User: An arginine flanked by hydrophobic side chains marks this site on an HTH marR-type domain-containing protein from Hyphomicrobiales. I have a 78-residue minibinder designed against it.

Target sequence: MKRRAHETSIEDEEIDLSNNVGHLLRRAQQRTAAIYVEEIGREMSSPQFSLLLAILQEPGRAQIDFVQKVGIDRSTLSAMVDRLVKRGMLTRERAQHDQRVDALFITPKGTATVRRAIPGAYNVHRRVMQLLPVDLRVGFIKALTVLSEQPAEPSKPKPRRKSATAGEDDAE

Starting binder: SKMTPEERGDEFLKIFNKGAKFFKKHPKISEEEFVEIFMKEFRKRLGDDPVMGKEQVRWIFKELKRAKKRGELAELGN

In silico complex, binder last:
Amino acid sequence: MKRRAHETSIEDEEIDLSNNVGHLLRRAQQRTAAIYVEEIGREMSSPQFSLLLAILQEPGRAQIDFVQKVGIDRSTLSAMVDRLVKRGMLTRERAQHDQRVDALFITPKGTATVRRAIPGAYNVHRRVMQLLPVDLRVGFIKALTVLSEQPAEPSKPKPRRKSATAGEDDAE
Amino acid sequence: SKMTPEERGDEFLKIFNKGAKFFKKHPKISEEEFVEIFMKEFRKRLGDDPVMGKEQVRWIFKELKRAKKRGELAELGN
């Protein structure tokens, strides 16, 4: 008996948690976070791993350049960098050509921590993908990529460029 | 019998250090040749994982090439 899945009715389904995107994302995140802890542990959060890896691969770049790569807001990134510096994983130095900009470098301790986590990172990816039928895996990554890189729509004129470069650190 | 994440990470670092020593002596080695040699070491230390193991060994090679490009290779492979 072929009853249509609720996915095809977009107008007026009552809110049903079983196909509510926000609910499903929260549950999926809970599962993937559990896998992350099993494979990498709690010493380094997933965003911290991403930041340290990005800096390992491109040392000496301005802190602001990592906002987009990590996908978090500036104040959260700044707090994360502060904690990682205090833990001896990173150093922050004034940029040579702009004393208002801090450059980020990974330390030997941070480098070893990231390198030690590489097998776990590959295992996390594999285990998450193994939750899916093979034919959904490529589409899943594609959908997540689109969803996670929400482009800033210029629905209004962009703010004027004053000395304030704050704030539009999203996406892309 | 099964390794903990910490034990896997420590064994991976040993593979990395051996790769670094080898790469310093053979800096013109191709990725394919490096992977063929160091997949044997990977299998010995971390078990048979022909897909994710190759990706991890390729990651080592690329990291060593980045370190060489930055002039940091001599510091590796103690």

How do they meet?

Expert: Binder helices 1 and 3 lie against a mostly helical surface around that arginine, target Arg115. All structures and effects on binding here are computed predictions, with no laboratory measurement behind them. Each variant is compared with the parent sequence, the best design so far.

User: Binder Glu63, in helix 3, touches target Leu56 and forms a salt bridge with target Arg115. What does E63V do?

Expert: Predicted affinity decreases sharply. Valine only grazes Arg115, and binder Trp59 loses target Leu56, although binder Arg70 gains a hydrogen bond to the backbone of target Gln57. Losing the charge pair probably explains part of the drop.

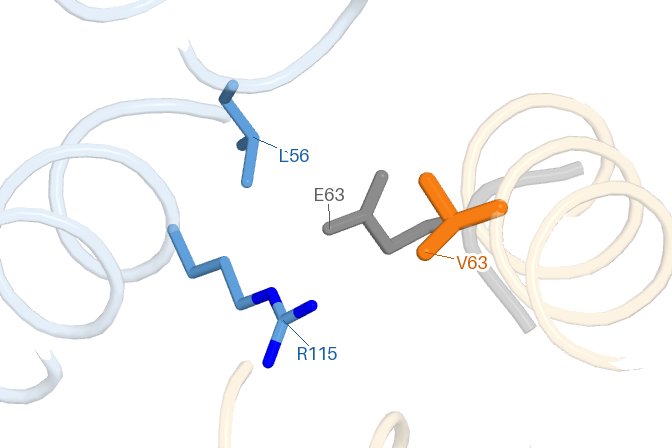
E63V beside target Leu56 and Arg115, with the old side chain gray, the new one orange and target residues blue. These views use one predicted model apiece and draw its polar contacts as dashes; only those that persist from model to model count as bonds in the text.

User: In helix 1, binder Phe12 rests on target Ile118 and Pro119, while binder loop residue Leu76 brushes target Arg115. What about F12L+L76E?

Expert: This variant is far less likely to bind, by the model, and has no reliable placement on the target. Leucine may fill the hydrophobic patch poorly, but the two swaps cannot be separated.

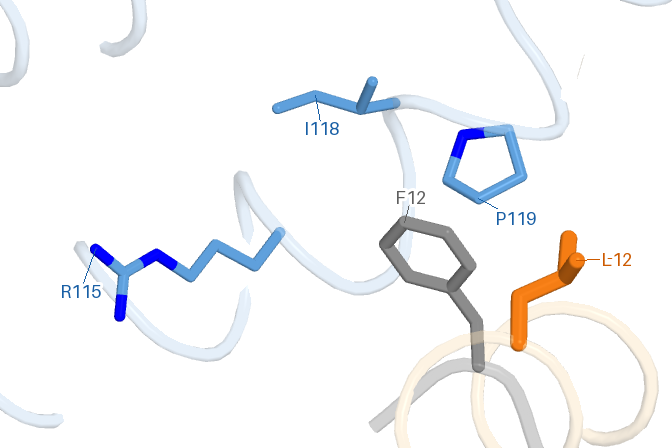
F12L with target Arg115, Ile118 and Pro119.

User: Binder Trp59, in helix 3, lies against target Leu56, Arg115 and Ile118. How does W59G fare?

Expert: It is predicted to destabilize the complex. Glycine keeps no lasting contact, presumably because spanning those residues takes a large side chain.

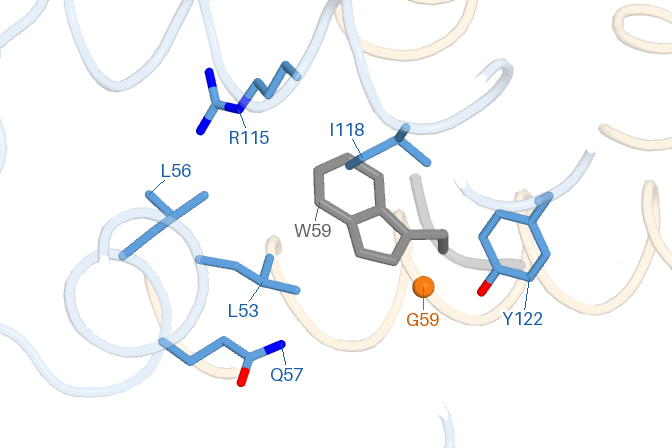
W59G with target Leu53, Leu56, Gln57, Arg115, Ile118 and Tyr122.

User: Farther along that helix, binder Arg66 leans on target Gln57. What happens with R66K?

Expert: Predicted affinity decreases. Lysine hardly reaches Gln57, and the salt bridge between binder Glu63 and target Arg115 disappears. Since the charge is unchanged, arginine's length and broad tip may be what counts.

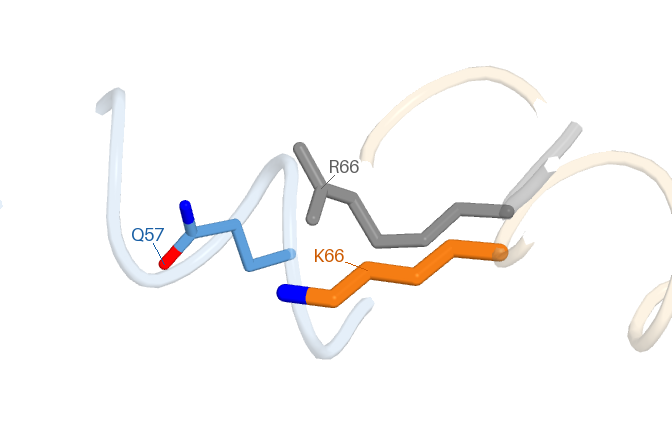
R66K beside target Gln57.

User: And M52F? Binder Met52, also in helix 3, sits against target Tyr122 and Arg126.

Expert: By the model, the variant is less likely to bind. Phenylalanine touches the same two residues, so the contacts do not explain the loss.

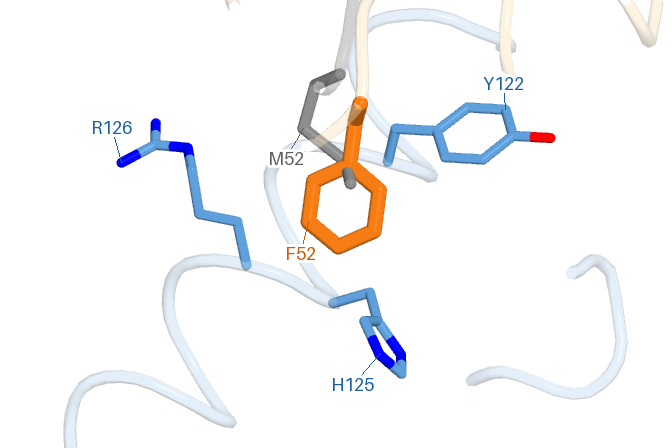
M52F with target Tyr122, His125 and Arg126.

User: E63D+L76V changes binder Glu63, which meets target Leu56 and Arg115, and binder Leu76, which skims that arginine. What is the result?

Expert: Predicted affinity increases, and this becomes the parent sequence. Binder Asp63 keeps the salt bridge without the Leu56 contact, while binder Val76 still only skims Arg115. The shorter acid may hold the charge pair with less flexibility, but either swap could be responsible.

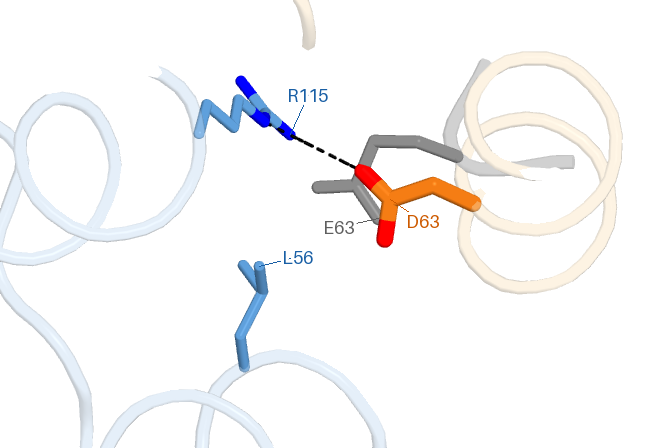
E63D with target Leu56 and Arg115.

User: Binder Arg8, in helix 1, forms a salt bridge with target Glu39. What does R8E do?

Expert: Predicted affinity is about the same, so the parent sequence stays. The new glutamate sits near the like charge of Glu39, but touches target Pro119 and hydrogen bonds to target Asn123. Those gains may offset the lost bridge.

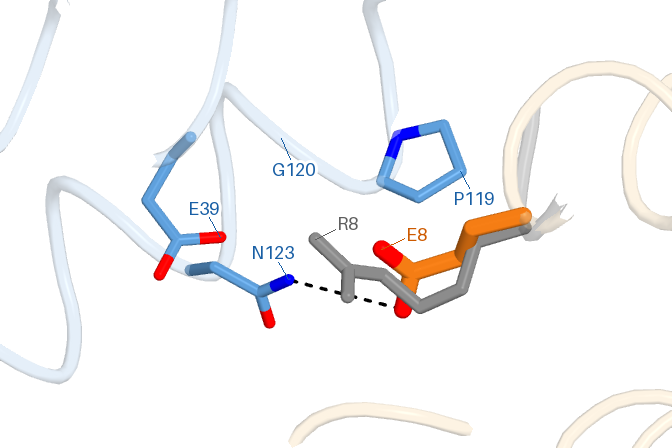
R8E with target Glu39, Pro119, Gly120 and Asn123.

User: Binder Gln56 contacts target Pro119 and Tyr122, and binder Trp59 now covers target Leu53, Leu56, Arg115 and Ile118. What about Q56P+W59R?

Expert: The pair is predicted to destabilize the complex severely, and no dependable binding arrangement emerges. Proline may distort helix 3, and arginine would put a positive charge near Arg115 in place of a hydrophobic ring. Their separate shares are unknown.

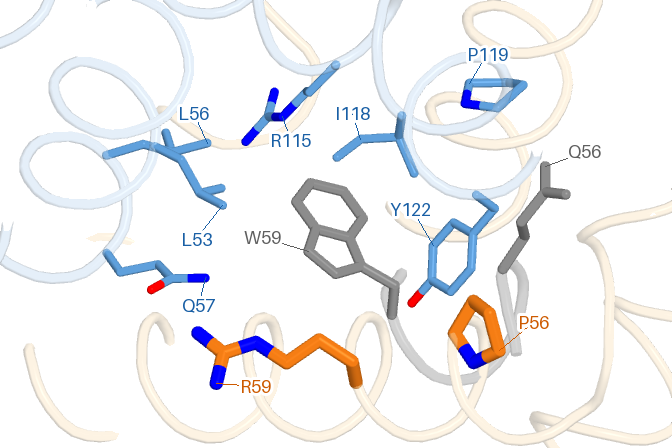
Q56P+W59R laid onto the earlier design's pose, with target Leu53, Leu56, Gln57, Arg115, Ile118, Pro119 and Tyr122.

User: Binder Asp63 pairs with target Arg115. How does D63G compare?

Expert: It is less likely to bind, by the model. Glycine makes no persistent target contact, which suggests that the salt bridge contributes.

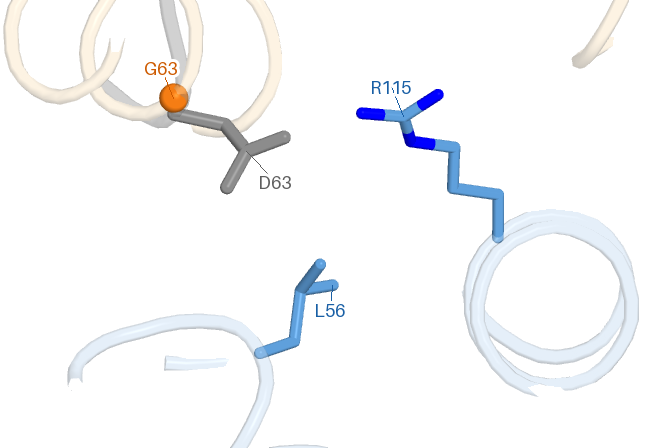
D63G with target Leu56 and Arg115.

User: What does F12V do, given that binder Phe12 lies on target Ile118 and Pro119?

Expert: Predicted affinity decreases steeply, and the model cannot place the binder with confidence. This swap stands alone, so it points to position 12 itself. Valine is probably too small to replace the ring.

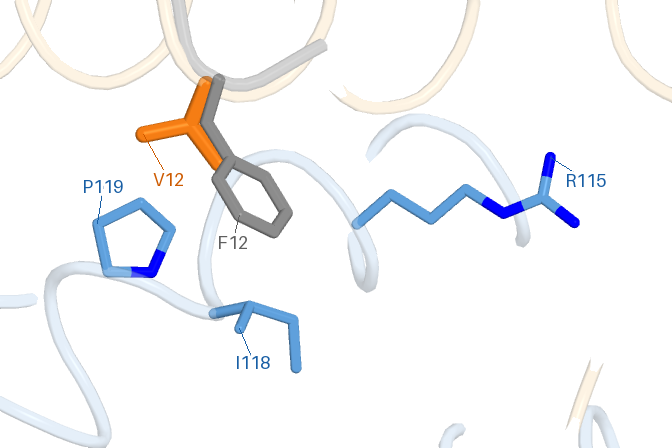
F12V laid onto the earlier design's pose, with target Arg115, Ile118 and Pro119.

User: Back at binder Met52, against target Tyr122 and Arg126, what comes of M52N?

Expert: The variant is about as likely to bind, by the model, and is not carried forward. Asparagine keeps Arg126 and trades Tyr122 for a hydrogen bond to target Asn123, while binder Arg8 gains one to the backbone of target Glu39. Polar contacts seem to compensate for lost packing.

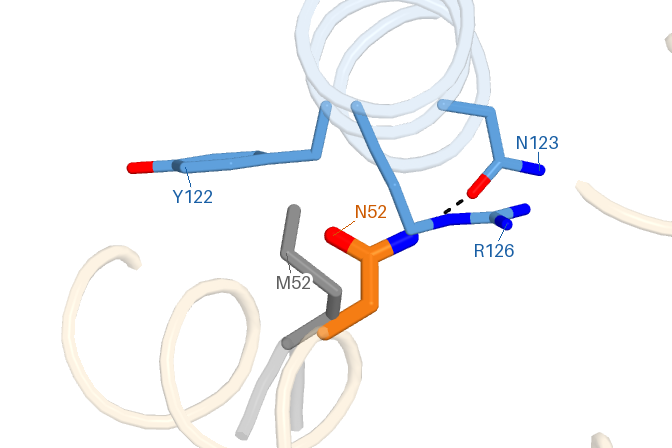
M52N with target Tyr122, Asn123 and Arg126.

User: And R8T, where binder Arg8 pairs with target Glu39?

Expert: Predicted affinity is essentially unchanged, and the parent sequence keeps arginine. Threonine gives up the bridge and rests on target Pro119, suggesting that this charge pair is dispensable.

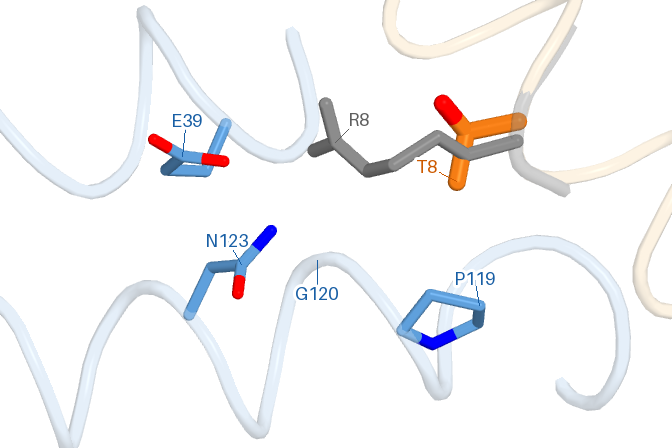
R8T with target Glu39, Pro119, Gly120 and Asn123.

User: D63Q puts an amide where binder Asp63 bridges to target Arg115. What follows?

Expert: The swap is predicted to destabilize the complex. Glutamine only brushes target Leu56 and Gln57, though binder Arg8 gains a hydrogen bond to the backbone of target Glu39. A neutral polar group apparently cannot stand in for the acid.

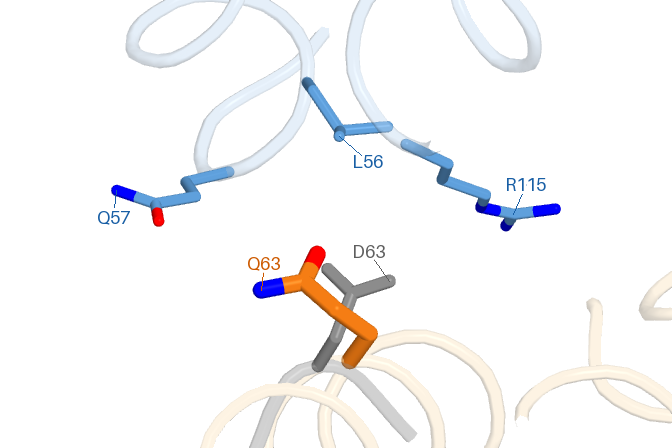
D63Q with target Leu56, Gln57 and Arg115.

User: Binder Ala67, in helix 3, has no consistent contact with the target. What does A67L do?

Expert: It makes the design more likely to bind, by the model, and joins the parent sequence. Leucine just reaches target Arg115. So faint a contact explains little, although the larger side chain might improve packing at the interface edge.

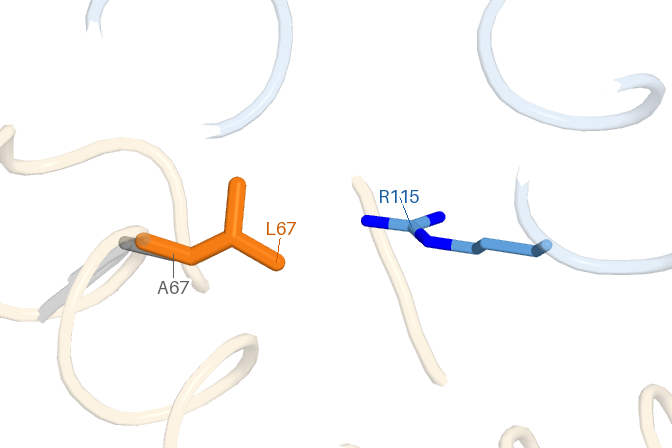
A67L beside target Arg115, with the old binder laid onto the new pose.

User: Binder Gln56 sits on target Pro119 and Tyr122. How does Q56I fare?

Expert: This swap is predicted to stabilize the complex and is carried forward. Isoleucine meets the same two residues, and its hydrocarbon side chain probably suits their rings better than a polar amide does.

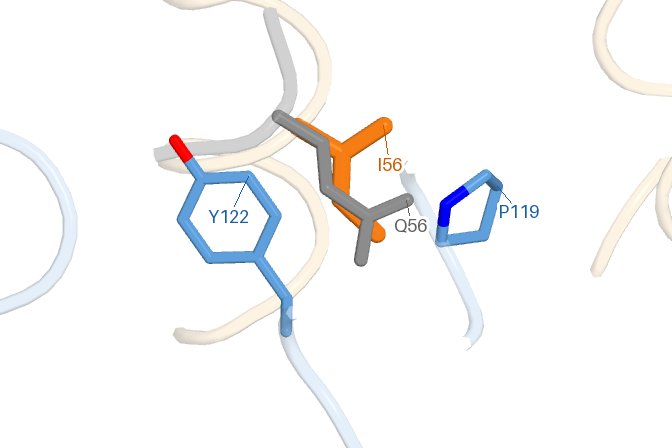
Q56I with target Pro119 and Tyr122.

User: Binder Phe12 now contacts target Arg115, Ile118 and Pro119. What about F12Y?

Expert: Predicted affinity decreases greatly. Tyrosine keeps all three partners. Binder Trp59 loses target Arg115, while binder Met52 gains target Pro119 and binder Ile56 gains target Ile118. These shifts hardly account for so large a drop, but burying a hydroxyl in a snug hydrophobic spot may be costly.

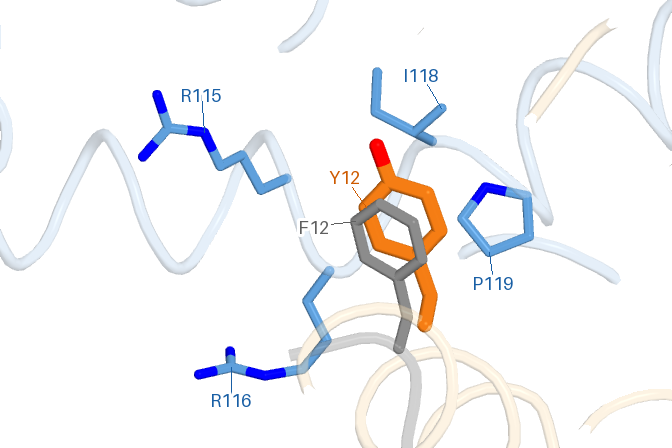
F12Y with target Arg115, Arg116, Ile118 and Pro119.

User: Which design is best overall?

Expert: The one carrying Q56I+E63D+A67L+L76V. Its predicted affinity is far above that of the start, and its interface is modelled with confidence.

Final binder: SKMTPEERGDEFLKIFNKGAKFFKKHPKISEEEFVEIFMKEFRKRLGDDPVMGKEIVRWIFKDLKRLKKRGELAEVGN

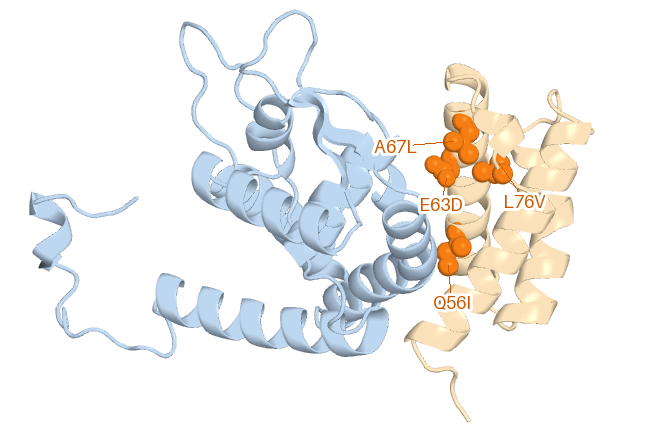
The whole final complex, with the target pale blue, the binder pale orange and side chains that differ from the start as orange spheres.

User: What does this target want from a binder?

Expert: The predictions favor a hydrophobic core beside a salt bridge. Binder Phe12 and Trp59 cover the patch formed by target Leu56, Arg115, Ile118 and Pro119, while binder Ile56 offers a nonpolar surface to target Pro119 and Tyr122. An acid at binder position 63 pairs with target Arg115. Nearby on the binder, arginine is preferred to lysine at 66, and leucine to alanine at 67. Binder position 8 tolerates glutamate or threonine, and 52 accepts asparagine.

On the binder, the predictions argue against shrinking Phe12 or adding a hydroxyl to it, removing the Trp59 ring, placing phenylalanine at 52, and leaving position 63 without its negative charge.